An arginine in a loop dotted with acidic residues is the most distinctive feature of this site on bacterial mannose-6-phosphate isomerase. The starting nanobody meets it with three tyrosines and an aspartate.

Target sequence: MTINTELEIGHRPWGRYEVLSVKEGYKVKRIIVVPKGKLSLQLHQYRSEHWVVVAGEAAVTNGEETLILTVNQSTYIPKQTKHRLENTTDHELVIIEVQLGSYLGEDDIVRYEDVYDRIGQNN

Starting nanobody: QVQLVESGGGVVQPGRSLRLSCAASGSTFRIFYMGWYRQAPGKQRELVASITSRLGIINYADSVKGRFTISRDNSKNTMYLQMNSLKPEDTAVYYCYADVYILSESGVKSEYDYWGQGTQVTVSS

In silico complex, binder last:
Amino acid sequence: MTINTELEIGHRPWGRYEVLSVKEGYKVKRIIVVPKGKLSLQLHQYRSEHWVVVAGEAAVTNGEETLILTVNQSTYIPKQTKHRLENTTDHELVIIEVQLGSYLGEDDIVRYEDVYDRIGQNN
Amino acid sequence: QVQLVESGGGVVQPGRSLRLSCAASGSTFRIFYMGWYRQAPGKQRELVASITSRLGIINYADSVKGRFTISRDNSKNTMYLQMNSLKPEDTAVYYCYADVYILSESGVKSEYDYWGQGTQVTVSS
């Protein structure tokens, strides 16, 4: 397989994610969210996630909880838990995400809401 | 570049059926997640049904379970939504969504999402 030297980048209207490390049993991603960007409300069947804020401020939906996290704060997202990452501020949000579980492919996902609101967009 | 084109929408009476199609085209790509989403006037776009390529995970919104069926034909990069027992509440623009990846010659895996233009479904008595 010649398809990566352990680097994978997802491009989204809200920003991007970069896969930093993939090993047996875990995957590490950097997630970068533009001002006012939000990810889809989503769920994963086979993995849990740990989020650590390294820059900016995160508005987090974690199951029924709503949290505001700043630099050096973190949250744990269990398997099969609806969650969303949102940047409600005017500056960039960066988190580090550690994924743990039996399957870590990006296709382990259900997206419940629009990934990006296109109101007023000029693509 | 990947393009998604929906078809099959229309105006039907309650209790009738429609079948939506979403054909994906473009240069070399691989789809790993596809979904149907709908948006009624004044509401946010919401999940109707989704399907993944490797795990084969299918999910339905509660409001459509037992009435709608999602399927795909990987040989044609086409996803379908069979919509039975349609209700006025199903009236919306239906959008096709896909997560794809594109592998460069250098081996970098780049992932993108795409939306179709939407197809109107109207269920009226």

That arginine is the target's Arg111. Numbering is sequential along each chain, with no antibody scheme. All structures here are predicted, and every verdict on binding is computed from them rather than measured. Each variant is made from the current lead, initially the starting nanobody.

The first variant combines Leu55 to Ala, Tyr97 to Ile and Leu103 to Ile. In CDR2, Leu55 rests against target Tyr46, Tyr103 and Asp108. In CDR3, Tyr97 hydrogen-bonds to target Arg111, while Leu103 has no steady partner. The mutant's predicted binding is greatly diminished. No reliable complex emerges, perhaps because two contacting side chains shrink at once.

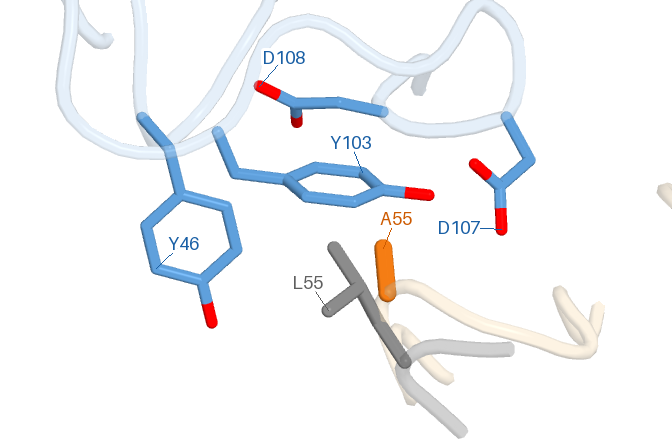
Leu55 to Ala, with the old side chain gray, the new one orange, and target Tyr46, Tyr103, Asp107 and Asp108 blue. Each close-up shows one of several predicted models, with close polar atoms joined by dashes; the discussion ignores those that don't recur across predictions.

Leu55 to Tyr comes with Asn59 to Ile, at a CDR2 position touching target Val110. The pair appears highly detrimental to modelled binding. The binder's placement is uncertain, so crowding by the ring and loss of the polar amide are only guesses.

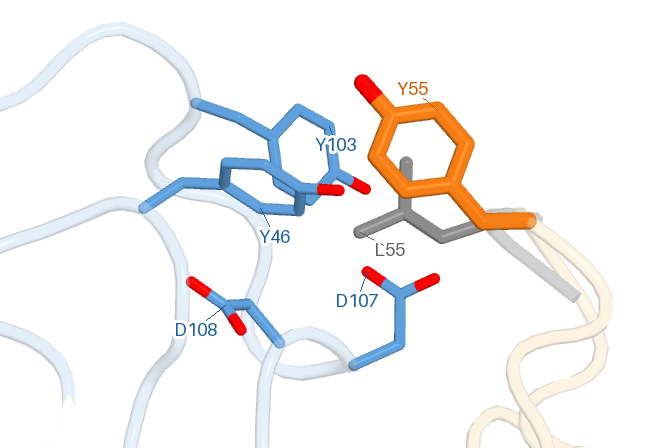
Leu55 to Tyr, overlaid on the earlier pose beside target Tyr46 and Tyr103.

Tyr101 to Thr and Glu111 to Ser both alter CDR3. Tyr101 makes no lasting contact, whereas Glu111 pairs its backbone with target Ile9 and His11, hydrogen-bonds to Tyr17, and sits near Glu8 and Glu106. Predicted binding after these mutations is stronger, and this becomes the current lead. Ser111 keeps the backbone pairing and trades the Tyr17 contact for hydrogen bonds to target Arg12. Relief of charge repulsion is a likely reason, though the serine is not tested alone.

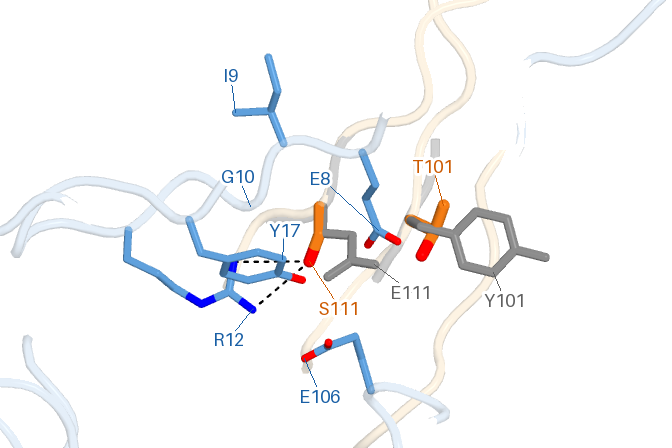
Glu111 to Ser and Tyr101 to Thr, with target Glu8, Arg12, Tyr17 and Glu106.

In CDR2, take Ser53 to Pro, Arg54 to Ile and Asn59 to Tyr. Ser53 grazes target Asp107, Arg54 leans on target Tyr103 and bonds through its backbone to Asp107, and Asn59 touches Val110. This variant probably binds about equally, by the prediction, and is not kept. Tyr59 reaches target Tyr112 as well as Val110, but Ile54 only brushes Asp107, so gains and losses may cancel.

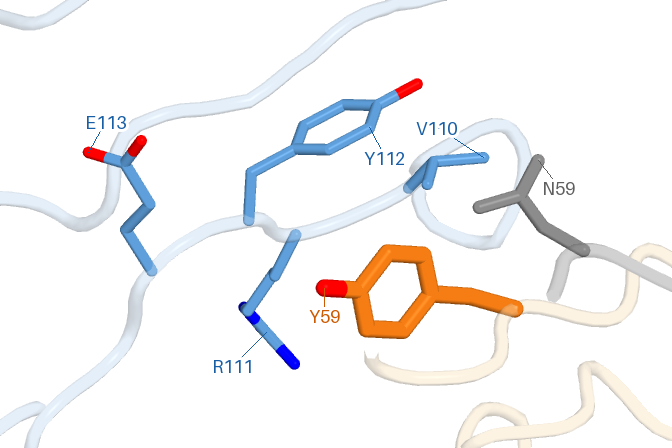
Asn59 to Tyr, with target Val110, Arg111 and Tyr112.

Arg54 to Ile returns alongside Leu103 to Thr and Val108 to Arg, two CDR3 positions without steady contacts. In this mutant, computed binding is sharply diminished. Ile54 nevertheless touches target Tyr103 and Asp107, and Arg108 reaches target Ile9 and the Leu7 backbone. These contacts don't explain the drop; the binder's Leu103 may help shape its loop.

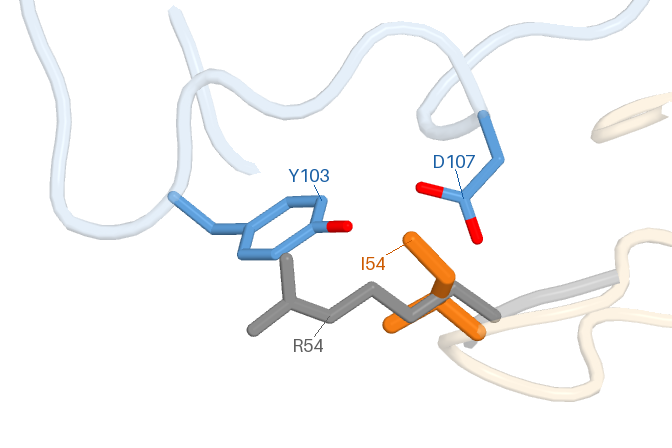
Arg54 to Ile, with target Tyr103 and Asp107.

Arg54 to Ile and Val108 to Arg are next joined by Ile58 to Thr, at a noncontacting CDR2 position. The set appears detrimental to predicted binding. Ile54 keeps target Asp107 but loses Tyr103, Arg108 lies against target Ile9, and the binder's Ser111 switches a hydrogen bond from Arg12 to Glu8. That rearrangement might contribute, but no single mutation can be blamed.

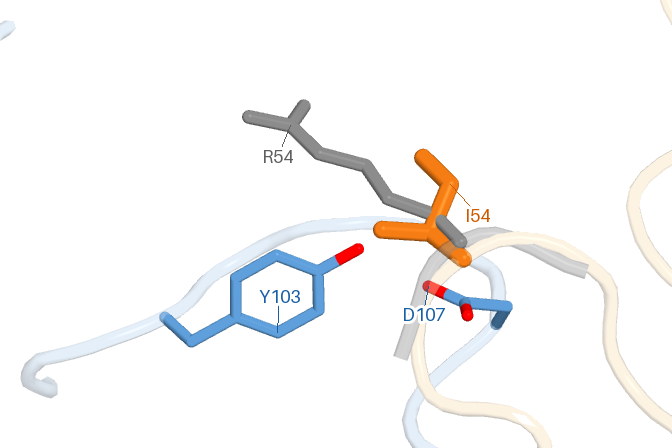
Target Tyr103 and Asp107 beside the Arg54 to Ile mutation.

Phe32 to Trp enlarges a CDR1 ring lying on target Glu106 and Asp107, while Leu55 to Lys replaces a contact with target Tyr46 and Tyr103. Binding afterward is predicted to be weaker. Both new residues keep those partners, and Lys55 adds a backbone hydrogen bond to Asp107. Possibly a charged side chain suits the two aromatic rings less well than leucine does.

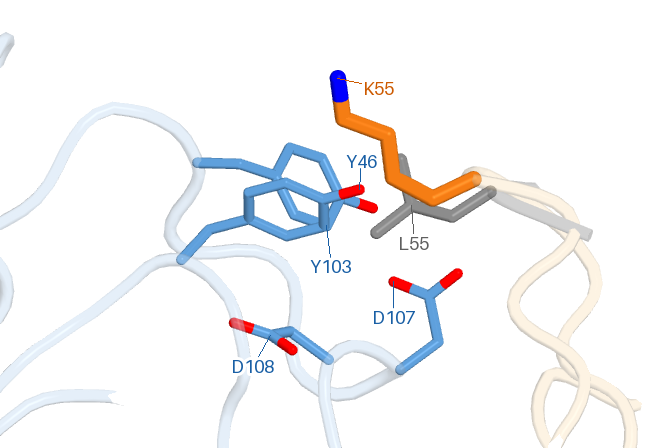
Leu55 to Lys, with target Tyr46, Tyr103, Asp107 and Asp108.

Tyr33 to Trp is paired with Tyr112 to His. In CDR1, Tyr33 lies against target Ile109 and Arg111 and hydrogen-bonds to the latter's backbone; the binder's Tyr112 rests on target His11. This variant probably binds far worse, going by the model. It finds no dependable position, plausibly because tryptophan is bulkier and lacks the hydroxyl, or because histidine offers less packing surface.

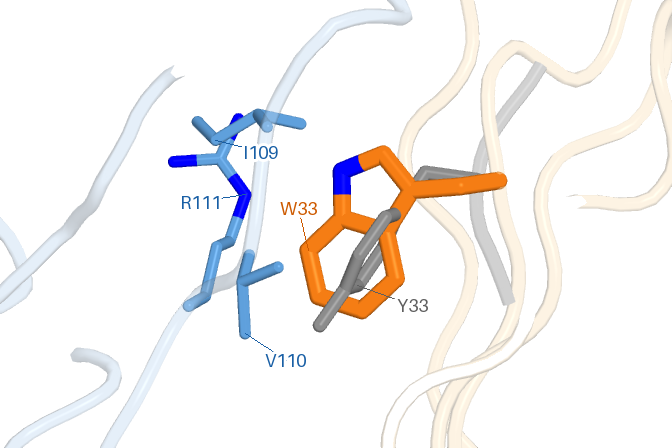
Tyr33 to Trp, overlaid on the earlier pose beside target Ile109, Val110 and Arg111.

Phe32 to Trp now accompanies Asp99 to Arg, at a CDR3 position that forms salt bridges with target Arg12 and Arg111. The mutant's expected binding is severely diminished. Trp32 keeps the old ring's partners, but Arg99 puts a positive charge beside both arginines, and the binder's Tyr33 and Tyr37 lose their hydrogen bonds to the Arg111 backbone. Repulsion is the natural inference.

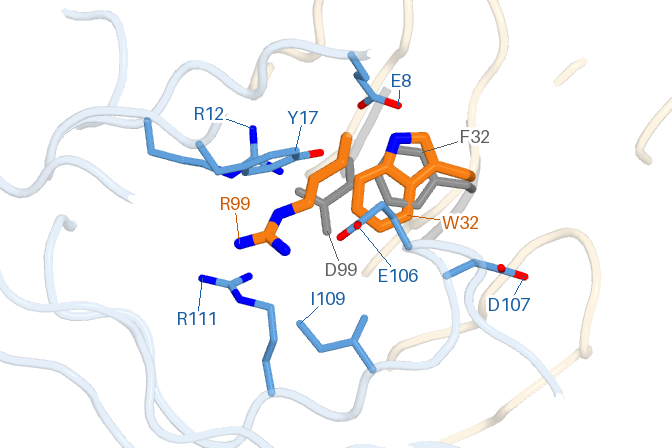
Phe32 to Trp and Asp99 to Arg, with target Arg12, Glu106, Asp107 and Arg111.

Leu55 to Arg, Ile57 to Asn and Asn59 to Leu rework CDR2. On the target, Leu55 touches Tyr46 and Tyr103, Ile57 touches Gln45 and Tyr46, and Asn59 touches Val110. Together they appear strongly detrimental to computed binding. No trustworthy complex results; making two hydrophobic contacts polar may spoil the fit against the tyrosines.

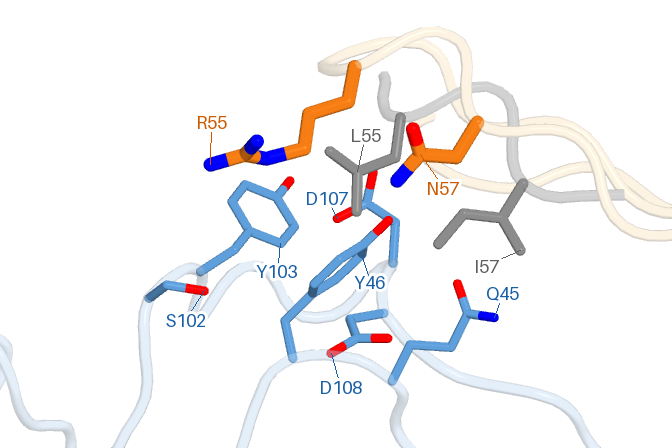
Leu55 to Arg and Ile57 to Asn, with target Gln45, Tyr46 and Tyr103.

Tyr33 to Trp and Asp99 to Asn change two partners of target Arg111. Modelled binding after the pair is much weaker. The binding geometry is unresolved, but asparagine cannot form the aspartate's salt bridges, and the larger ring may add to the cost.

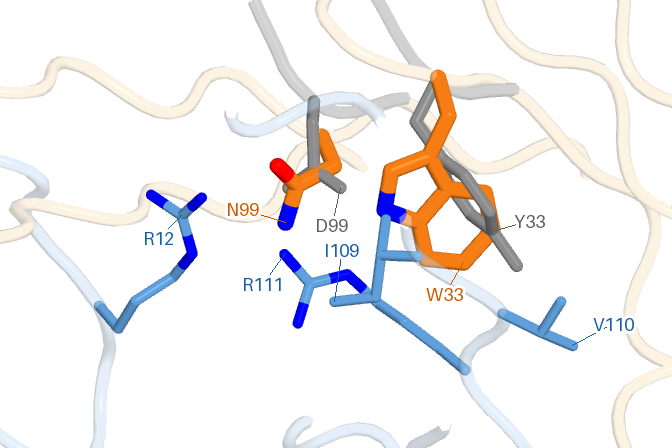
Tyr33 to Trp and Asp99 to Asn, overlaid on the earlier pose near target Arg12 and Arg111.

Phe32 to Leu, Asp99 to Trp and Asp113 to Tyr replace the ring on target Glu106 and Asp107, the bridging aspartate, and a second CDR3 aspartate touching target Arg12. The prediction is that this variant probably binds far worse. It has no convincing placement, and removing two negative charges near the arginines is a plausible cause.

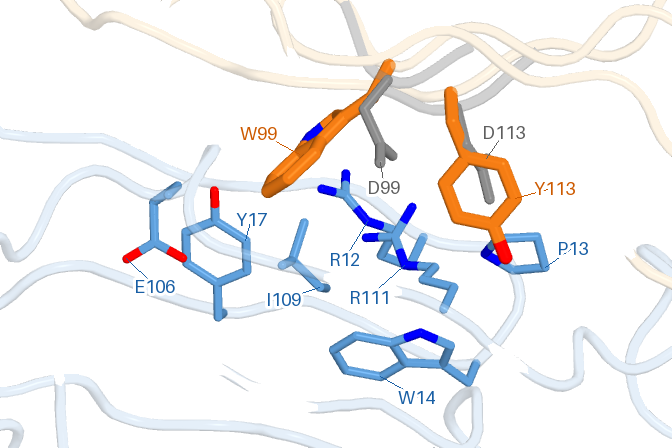
Asp99 to Trp and Asp113 to Tyr, with target Arg12, Pro13 and Arg111.

Ile57 to Leu reshapes the contact with target Gln45 and Tyr46, while Ser106 to Thr and Val108 to Arg change CDR3 residues with no regular partner. This mutant shows enhanced predicted binding and becomes the current lead. Leu57 only skims target Gln45, Tyr46 and Asp108, and Arg108 rests on target Ile9. The binder's Leu55 gains Asp107 as its Arg54 leaves Tyr103. The added packing may help, but Arg108 also occurs in two poorer variants, so context seems to matter.

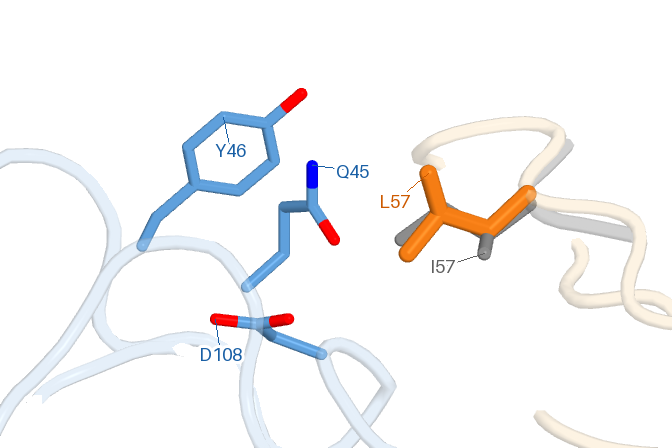
Ile57 to Leu, with target Gln45, Tyr46 and Asp108.

In CDR1, Thr28 to Asn alters a noncontacting residue, and Phe32 to Pro replaces the ring on target Glu106 and Asp107. The combination appears very detrimental to modelled binding. Pro32 touches only Asp107, and the binder's Asp113 loses target Arg12. Those losses may matter, though neither mutation is isolated.

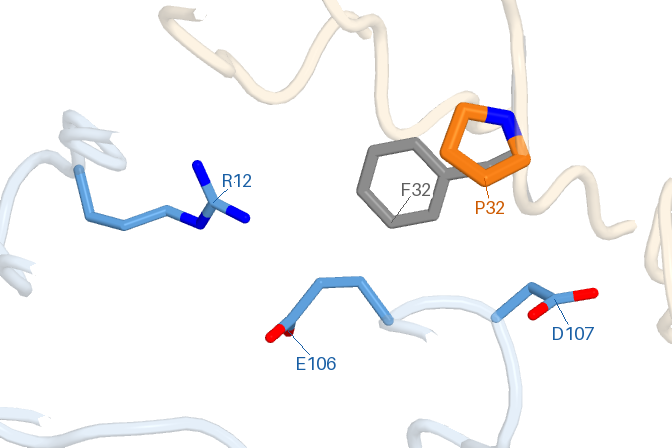
Phe32 to Pro, with target Arg12, Glu106 and Asp107.

Tyr33 to Leu, Ser50 to Ile and Leu55 to Arg come together. On the target, Tyr33 holds Ile109 and Arg111, CDR2's Ser50 grazes Val110, and Leu55 spans Tyr46, Tyr103, Asp107 and Asp108. Computed binding after these mutations is far weaker. There is no reliable structure to inspect, but the result fits the other losses involving positions 33 and 55.

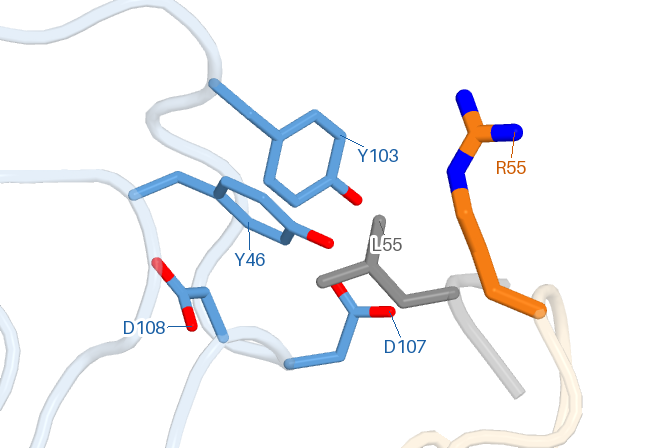
Leu55 to Arg, overlaid on the earlier pose beside target Tyr46 and Tyr103.

Phe32 to Pro and Arg54 to Ile are combined with Ser110 to Tyr. Phe32 still lies on target Glu106 and Asp107, Arg54 offers only a backbone bond to Asp107, and CDR3's Ser110 brushes target Ile9 and His11. This variant probably binds better, as modelled, and becomes the current lead. Pro32 keeps both acidic partners this time, Ile54 retains the backbone bond, and Tyr110 settles against Ile9, although the binder's Leu47 loses its backbone bond to target Tyr112. The new tyrosine's packing is a tempting explanation, but it is never tested alone.

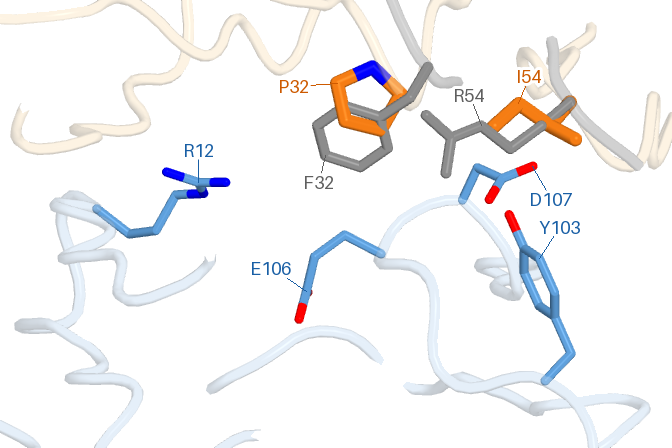
Phe32 to Pro and Arg54 to Ile, with target Tyr103, Glu106 and Asp107.

Next come Leu57 to Trp, Lys109 to His and Tyr112 to Ser. Leu57 now contacts target Gln45, Asp108 and Val110. In CDR3, Lys109 touches target Thr5 and Glu8 and pairs its backbone with Ile9, while Tyr112 covers target His11. The mutant's predicted binding is greatly diminished. No clear docking survives, perhaps because CDR3 loses packing or the tryptophan crowds CDR2.

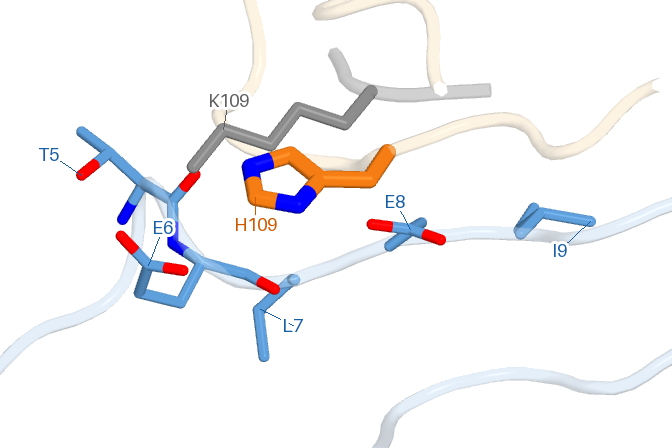
Lys109 to His, overlaid on the earlier pose beside target Thr5, Glu8 and Ile9.

Arg30 to His changes a CDR1 residue salt-bridged to target Glu8, and Tyr112 to Arg replaces the ring on target His11. The pair appears severely detrimental to expected binding. The complex is too uncertain to read, and losing either the bridge or the ring could be responsible.

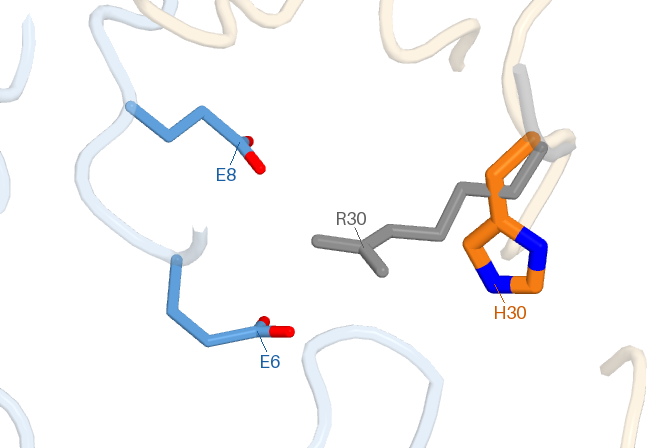
Arg30 to His, overlaid on the earlier pose beside target Glu6 and Glu8.

The best design carries Phe32 to Pro, Arg54 to Ile, Ile57 to Leu, Tyr101 to Thr, Ser106 to Thr, Val108 to Arg, Ser110 to Tyr and Glu111 to Ser. Its interface is confidently modelled, and its predicted binding is far better than the starting nanobody's.

Final sequence: QVQLVESGGGVVQPGRSLRLSCAASGSTFRIPYMGWYRQAPGKQRELVASITSILGLINYADSVKGRFTISRDNSKNTMYLQMNSLKPEDTAVYYCYADVTILSETGRKYSYDYWGQGTQVTVSS

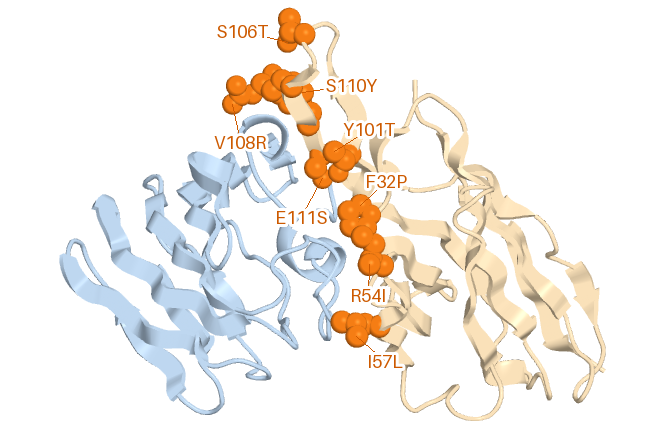
The final complex, with the target pale blue, the binder pale orange and side chains that differ from the start as orange spheres.

For this target, the predictions favor an aspartate at binder position 99, bridging target Arg12 and Arg111, with Tyr33 against Arg111 and a leucine at 55 against target Tyr46 and Tyr103. They also favor CDR3 backbone pairing with target Ile9 and His11 through binder positions 109 and 111, with a small neutral polar residue at 111 and tyrosines at 110 and 112. The binder's Arg30 and Lys109 supply positive charge near target Glu8. Binder positions 32, 54 and 108 can change, with results that depend on the accompanying mutations.

The predictions argue against neutralizing or reversing the binder's Asp99, leaving an acid at 111 near target Glu8 and Glu106, and replacing the binder's Tyr33, Leu55 or Tyr112. Because every variant carries several mutations, each of these preferences remains an inference.